A tyrosine on a helix of the target, large ribosomal subunit protein eL30 from Dictyostelium discoideum, lies at the heart of the site, where two helices of an 88-residue minibinder meet it. All structures and binding effects described here are computed, not measured.

Target sequence: MVSVKKVKKSQENIGSKLALVMKSGKSQLGYKSTLKTLRAGKSKLILLASNLPSIRRSEIEYYAMLSKTTVHLYSGNNVDLGTALGRHYRVSVMSITDAGDSDILTALNAKA

Starting binder sequence: SEEEEEKEAEERAKEYEKIIDRLFEELLKEGLLDEKAYKRYRKRVEEGKNIARKNPISAEEFEKRLKIYSKGLVKEYRREKAEEEKNQ

Predicted starting complex, target first:
Amino acid sequence: MVSVKKVKKSQENIGSKLALVMKSGKSQLGYKSTLKTLRAGKSKLILLASNLPSIRRSEIEYYAMLSKTTVHLYSGNNVDLGTALGRHYRVSVMSITDAGDSDILTALNAKA
Amino acid sequence: SEEEEEKEAEERAKEYEKIIDRLFEELLKEGLLDEKAYKRYRKRVEEGKNIARKNPISAEEFEKRLKIYSKGLVKEYRREKAEEEKNQ
């Protein structure tokens, strides 16, 4: 059985990379703004909280496939993702348009 | 060449359109969507066509992903219809 410590450590590794995106890069938070970046072809990587409703996930995955944008399912829920981004609110979906100094695109095999 | 790439993109767009047509007409014929839902959901699917013209995606992969998304749309339609019946 994979321990809770292993899952938490994996979240912390991605969390650090996300914090650097928030400091040095460009991103859009939320379902509607994420779809906008996918339609415009500006998204480099999508992160989804584990509790995103399935219809919204299916729609994002459809648009992401069309734009050849990598989708990563974050192991935490929307509270966990919001906290990782340094926000005081829940975040179910985010779109990274510029990773800045973060190596998150390479780490998750996303296109630069 | 740019001319060759534009021609290939146009051919892909025609293939994608045929796939959308076939799938959505089948959903309507089978009664899985009513006409209002068909128009609304088809419009959402078609908003992605410009992206697909710029990214060479095989017809097989496009159809596979569209089928997954459309199953989600049918489930959402059923949920919305059930909610309307409760509120009558």

That tyrosine, target Tyr62, contacts Val45 from binder helix 2 and Phe62, Leu66 and Tyr69 from binder helix 3. Nearby, target Ile55, Tyr63, Met65 and Leu66 offer more nonpolar surface, while target Arg39 and Glu59 form salt bridges with binder Glu47 and Arg44, respectively. Every replacement is in the binder, and each design is built from and compared with the baseline, the best design so far.

## Design 1: Glu61→Asp/Ile68→Pro/Tyr69→Gly

In helix 3, Glu61 grazes target Met65 and Ile68 grazes target Ser58. Binder Tyr69 lies across target Ile55, Ser58, Glu59 and Tyr62, hydrogen bonding to Glu59. Following these replacements, the complex is predicted to be far less stable, and the baseline stands. The binder cannot be placed reliably. Proline and glycine probably weaken the helix as a broad aromatic contact disappears, though the effects are not separated.

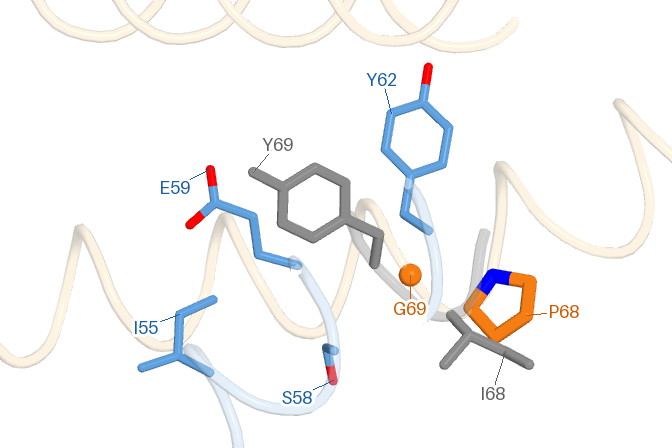
Tyr69→Gly and Ile68→Pro laid onto the baseline pose, with old side chains gray, new ones orange, and target Ile55, Ser58, Glu59 and Tyr62 blue. Throughout, dashed lines are the polar contacts of just the one model drawn; the description keeps to bonds found in a majority of the models.

## Design 2: Gly72→Ala

Gly72, in helix 3, just reaches target Ile55. Grafting alanine onto the baseline improves its modelled grip, and the replacement is kept. The new methyl group brushes target Ile55 and Ser58. With so little contact, the gain may come from alanine's stronger preference for a helix.

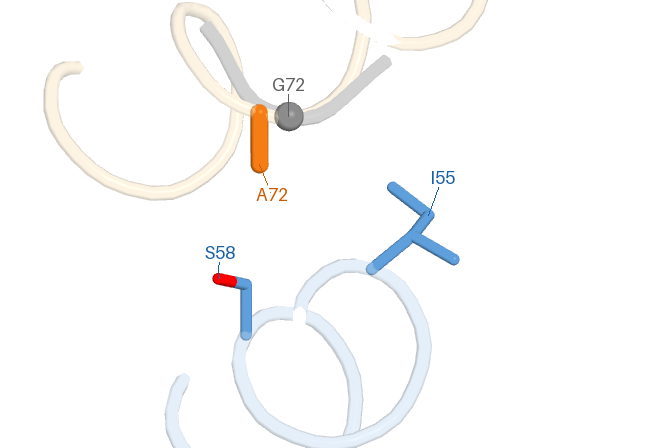
Gly72→Ala beside target Ile55 and Ser58.

## Design 3: Arg65→Tyr

Arg65, in helix 3, rests against target Met65. The takeaway is that predicted binding improves, so Tyr65 joins the baseline. Its ring meets the same methionine, while in the binder loop Ile57 gains contact with target Lys68 and Pro56 loses its backbone hydrogen bond to that residue. An uncharged side chain may suit methionine better than arginine does.

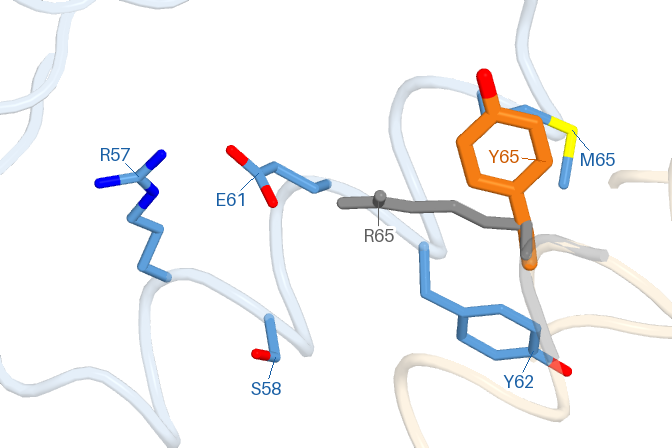
Arg65→Tyr with target Arg57, Ser58, Glu61, Tyr62 and Met65.

## Design 4: Gly48→Val/Pro56→Trp/Phe62→Ile

Gly48 in helix 2 skims target Tyr62, Tyr63 and Leu66, Pro56 in the loop grazes target Lys68, and Phe62 in helix 3 leans on target Leu66. After these replacements the computed complex is much less stable, and none is kept. No dependable binding arrangement emerges. Valine plausibly crowds a close approach that glycine allows, although the other replacements may contribute.

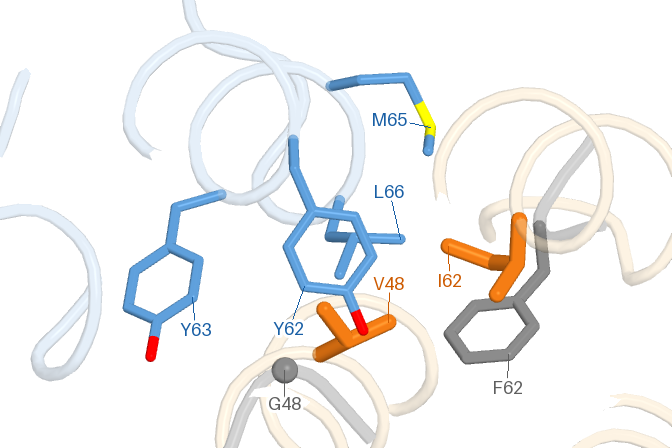
Gly48→Val and Phe62→Ile laid onto the baseline pose, with target Tyr62, Tyr63, Met65 and Leu66.

## Design 5: Arg44→Trp/Ile51→Asp

In helix 2, Arg44 pairs with target Glu59, hydrogen bonds to target Tyr31 and shares a backbone hydrogen bond with target Tyr63. Binder Ile51 nestles among target Arg39, Tyr63, Leu66 and Ser67. Adding this pair greatly loosens the predicted grip, so the baseline stays. Trp44 lies against the glutamate and retains the backbone bond, but Asp51 makes no lasting contact. Placing a charge against largely nonpolar surface is a likely cost, possibly compounded by tryptophan's bulk.

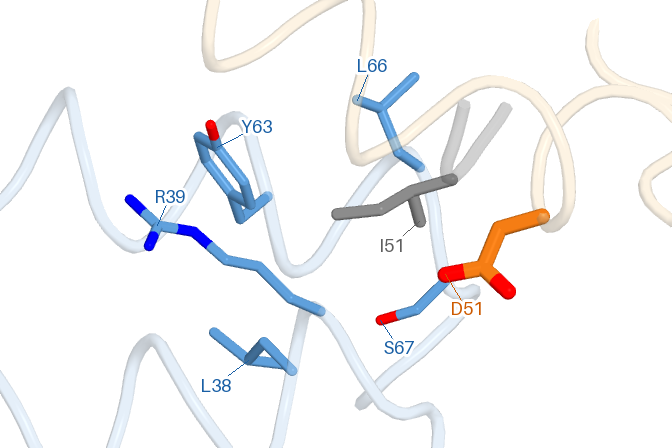
Ile51→Asp with target Leu38, Arg39, Tyr63, Leu66 and Ser67.

## Design 6: Tyr65→Leu/Tyr69→Glu

In helix 3, Tyr65 touches target Met65, while Tyr69 covers target Ser58, Glu59 and Tyr62. Here predicted binding deteriorates sharply, and both replacements are dropped. Leu65 reaches target Met65 and Leu66. Glu69 hydrogen bonds to target Ser58 and still meets target Tyr62, but leaves target Glu59. Since leucine preserves its contact, the likelier cause is exchanging the ring at 69 for a negative charge near that glutamate.

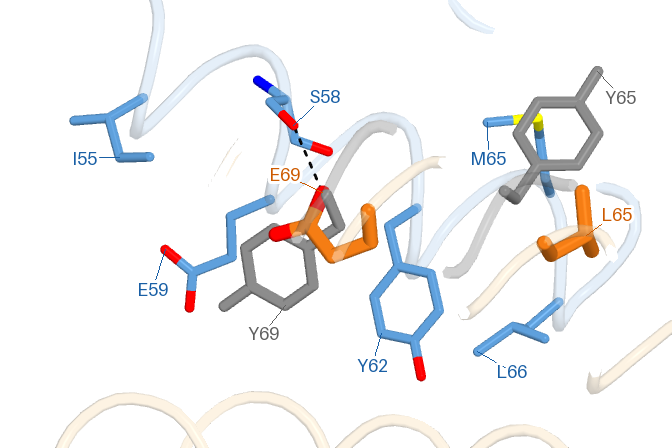
Tyr69→Glu and Tyr65→Leu with target Ile55, Ser58, Glu59, Tyr62, Met65 and Leu66.

## Design 7: Phe62→Leu

Phe62, in helix 3, sits against target Leu66. Following its replacement, the modelled complex is about equally stable, and the baseline keeps phenylalanine. Leucine only brushes target Tyr62, Met65 and Leu66. Gains elsewhere, including binder Val45 against target Tyr62 and binder Glu61 against target Met65, may offset the lighter contact.

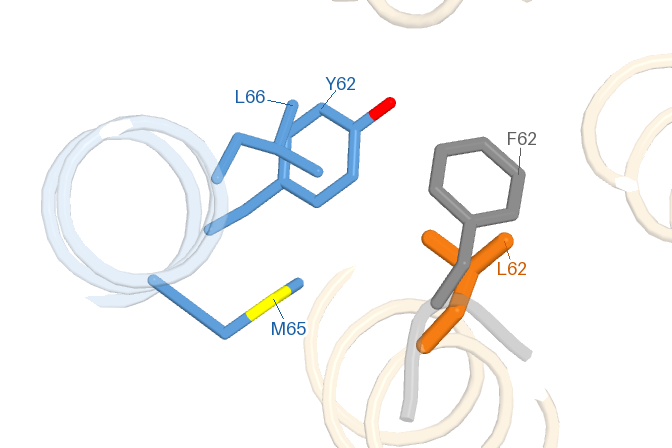
Phe62→Leu with target Tyr62, Met65 and Leu66.

## Design 8: Glu47→Met/Phe62→Tyr/Tyr65→Val

Glu47 in helix 2 forms a salt bridge with target Arg39 and a hydrogen bond with target Tyr63. Binder Phe62 and Tyr65 meet target Leu66 and Met65, respectively. Grafting these replacements onto the baseline leaves its expected grip essentially unchanged, and they are not adopted. Met47 loses both polar links, the new tyrosine hydrogen bonds to target Tyr62, and Val65 contacts target Tyr62, Met65 and Leu66. Either the salt bridge contributes little or the new contacts compensate.

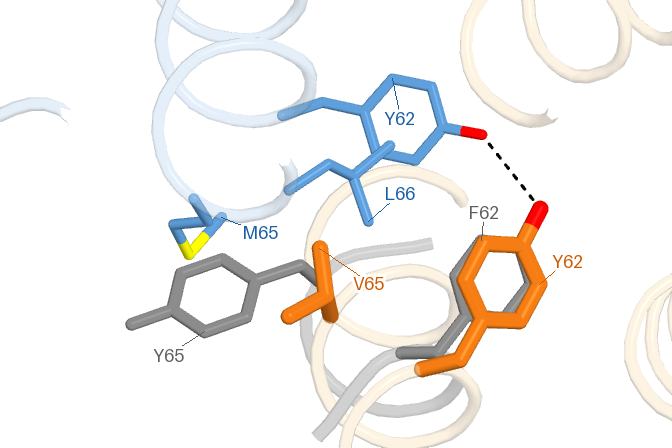
Tyr65→Val and Phe62→Tyr with target Tyr62, Met65 and Leu66.

## Design 9: Arg44→Ile/Arg53→Lys/Pro56→Gly

In helix 2, Arg44 engages target Tyr31, Glu59 and Tyr63, whereas Arg53 has no persistent target partner. Pro56, in the loop, grazes target Lys68. The upshot is better predicted binding, and all three replacements enter the baseline. Ile44 gives up the salt bridge but fits against target Glu59 and Tyr63, keeping the backbone hydrogen bond. Lys53 and Gly56 make no stable contact, so nonpolar packing at 44 is a plausible but unisolated cause. Elsewhere, binder Ile68 reaches target Met65, and binder Tyr69 loses its hydrogen bond to target Glu59.

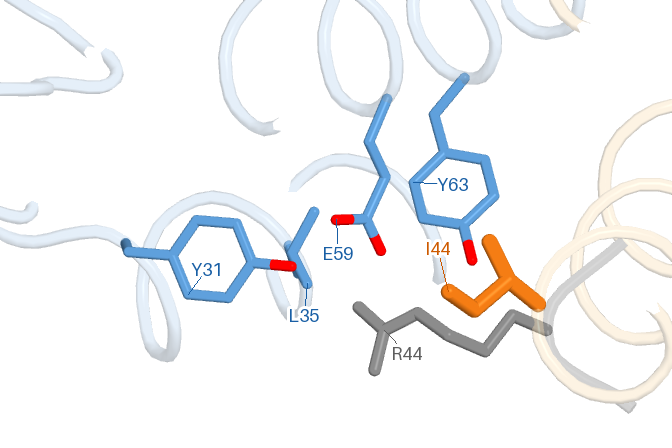
Arg44→Ile with target Tyr31, Leu35, Glu59 and Tyr63.

## Design 10: Tyr69→Phe

Tyr69, in helix 3, lies over target Ser58, Glu59 and Tyr62. Following removal of its hydroxyl, the complex is predicted to be about as stable, and tyrosine stays. Phenylalanine covers the same residues, suggesting that the ring does most of the work.

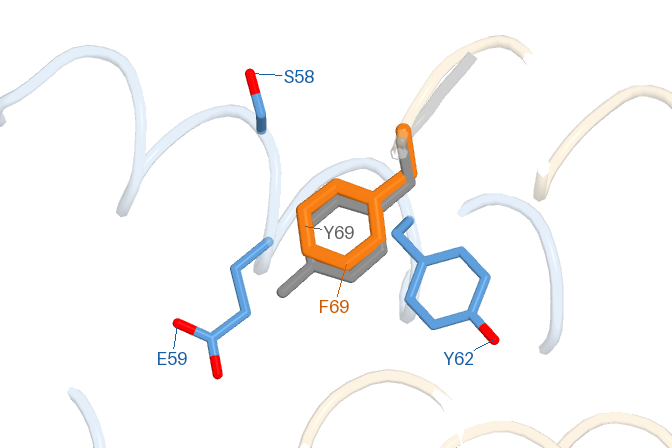
Tyr69→Phe with target Ser58, Glu59 and Tyr62.

## Design 11: Ala13→Val/Leu73→Ile

Ala13 in helix 1 has no regular target contact, and Leu73 in helix 3 grazes target Ile55. Introducing both replacements tightens the computed grip, making this the baseline. Neither position gains a contact, but binder Tyr41 now meets target Ile55 and binder Val45 settles against target Tyr62. Repacking within the binder may reposition helix 2, though neither replacement can be credited alone.

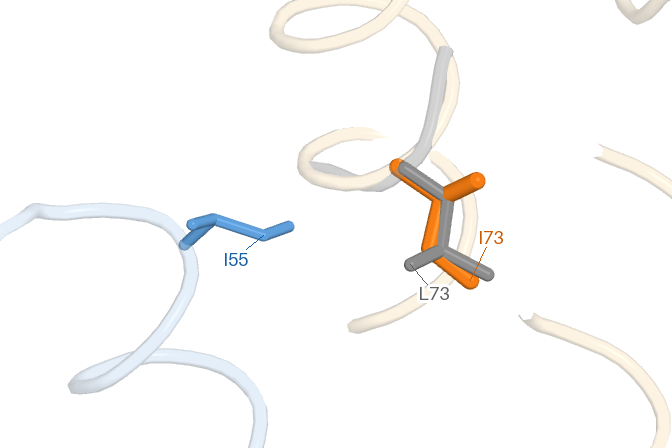
Leu73→Ile beside target Ile55.

## Design 12: Gly48→Ile/Ile57→Met/Arg79→Thr

Gly48 in helix 2 lies just within reach of target Tyr62, Tyr63 and Leu66. Ile57 in the loop contacts target Leu66 and Lys68, while Arg79 in helix 3 holds no target contact. The result is a steep decline in predicted binding, and the baseline is retained. The binder has no trustworthy placement. As in design 4, a branched side chain at 48 may obstruct the target, but it again comes with other changes.

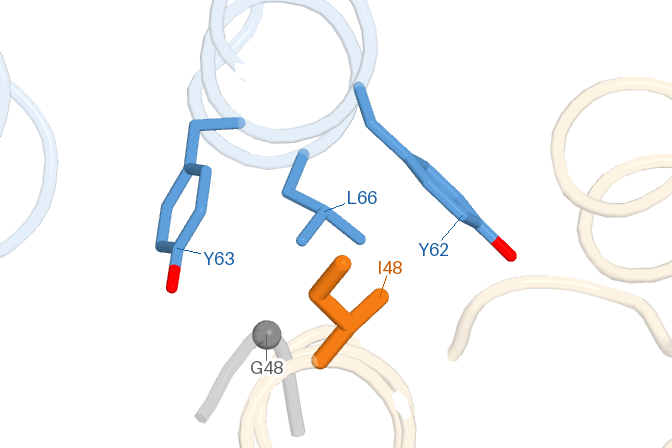
Gly48→Ile laid onto the baseline pose, with target Tyr62, Tyr63 and Leu66.

## Design 13: Tyr69→Phe

In the baseline that now carries Val13 and Ile73, Tyr69 still covers target Ser58, Glu59 and Tyr62. With phenylalanine, the modelled complex is again similarly stable, and tyrosine remains. The ring keeps its contacts, although binder Val45 no longer nestles against target Tyr62. The hydroxyl again appears dispensable.

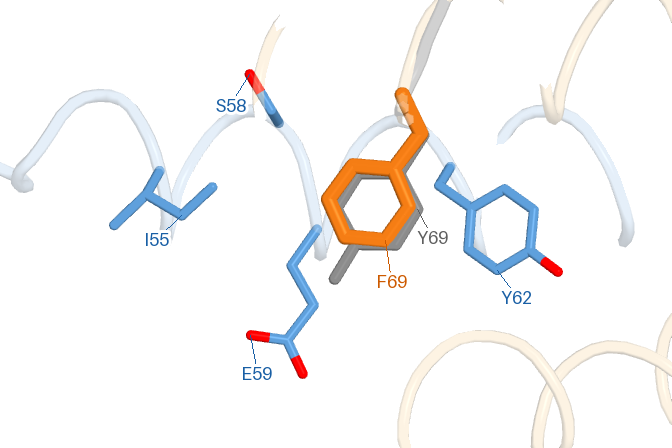
Tyr69→Phe with target Ile55, Ser58, Glu59 and Tyr62.

## Design 14: Ile44→Phe

Ile44, in helix 2, rests on target Glu59 and shares a backbone hydrogen bond with target Tyr63. Grafting in phenylalanine leaves the predicted grip much the same, so isoleucine stays. The ring contacts target Leu35, Glu59 and Tyr63. Binder Arg40 gains links to target Tyr31 and Glu59 but approaches the like-charged target Arg56, while binder Tyr41 and Val45 lose their hold on target Ile55 and Tyr62. These shifts seem to cancel.

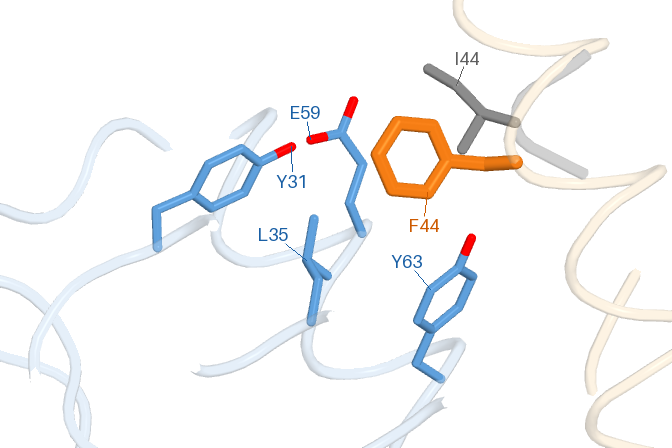
Ile44→Phe with target Tyr31, Leu35, Glu59 and Tyr63.

## Design 15: Tyr65→Ser/Ala72→Asn

In helix 3, Tyr65 lies against target Met65 and Leu66, and Ala72 brushes target Ile55 and Ser58. The takeaway is that computed binding holds roughly steady, leaving the baseline in place. Ser65 retains only the methionine contact, Asn72 hydrogen bonds to target Ser58, and binder Ala52 reaches target Leu66. These additions may make up for the missing ring.

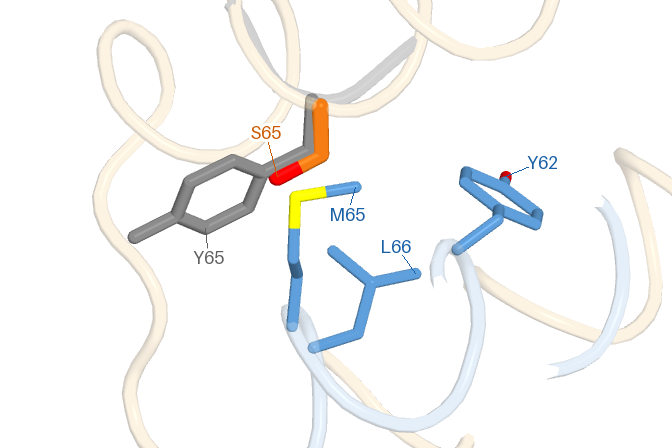
Tyr65→Ser with target Tyr62, Met65 and Leu66.

## Design 16: Ile51→Thr/Phe62→Arg

Ile51 in helix 2 sits among target Arg39, Tyr63, Leu66 and Ser67, and Phe62 in helix 3 meets the same leucine. Following these replacements, the predicted complex is less stable, and neither is kept. Thr51 holds only target Leu66, which Arg62 scarcely reaches, and binder Ile44 and Val45 lose their backbone hydrogen bonds to the target. Poorer nonpolar coverage around the leucine probably explains the decline.

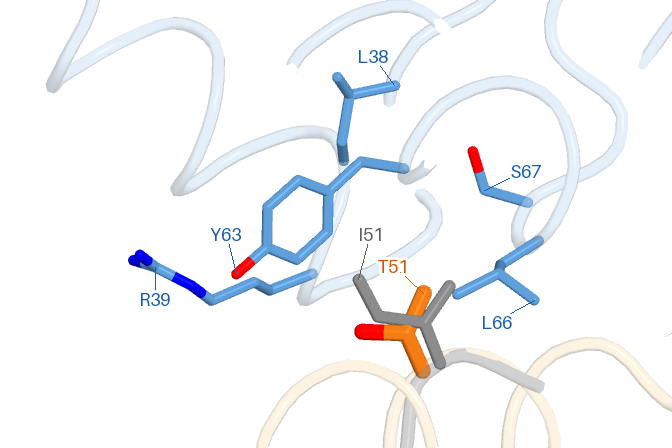
Ile51→Thr with target Leu38, Arg39, Tyr63, Leu66 and Ser67.

## The final design

Design 11 is the best overall, with far better predicted binding than the start and a confidently modelled interface. It carries Ala13→Val/Arg44→Ile/Arg53→Lys/Pro56→Gly/Arg65→Tyr/Gly72→Ala/Leu73→Ile.

Final binder sequence: SEEEEEKEAEERVKEYEKIIDRLFEELLKEGLLDEKAYKRYRKIVEEGKNIAKKNGISAEEFEKYLKIYSKAIVKEYRREKAEEEKNQ

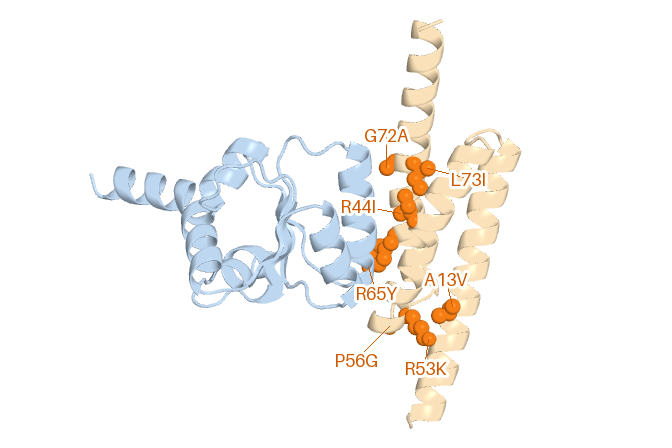
The whole final complex, with the target pale blue, the binder pale orange and side chains that differ from the start as orange spheres.

## What the target wants

The predictions favor mainly nonpolar coverage of the target helix from Ile55 to Ser67. On binder helix 2, they favor isoleucine at 51, among target Arg39, Tyr63, Leu66 and Ser67, and glycine at 48, where room appears scarce. Isoleucine and phenylalanine serve similarly at 44, without a salt bridge from that position, and binder Tyr41 and Val45 add contact with target Ile55 and Tyr62.

On binder helix 3, they favor an aromatic ring at 69, either tyrosine or phenylalanine, over target Ser58, Glu59 and Tyr62. Position 62 accepts phenylalanine or leucine near target Leu66. At 65, tyrosine outperforms arginine against target Met65, and smaller uncharged residues are tolerated in some combinations. At 72, alanine is preferred to glycine.

The predictions argue against branched side chains at binder position 48, polar ones at 51, arginine at 62, proline at 68, and glycine or glutamate at 69. Each of these appears only alongside other replacements, so its individual cost remains an inference.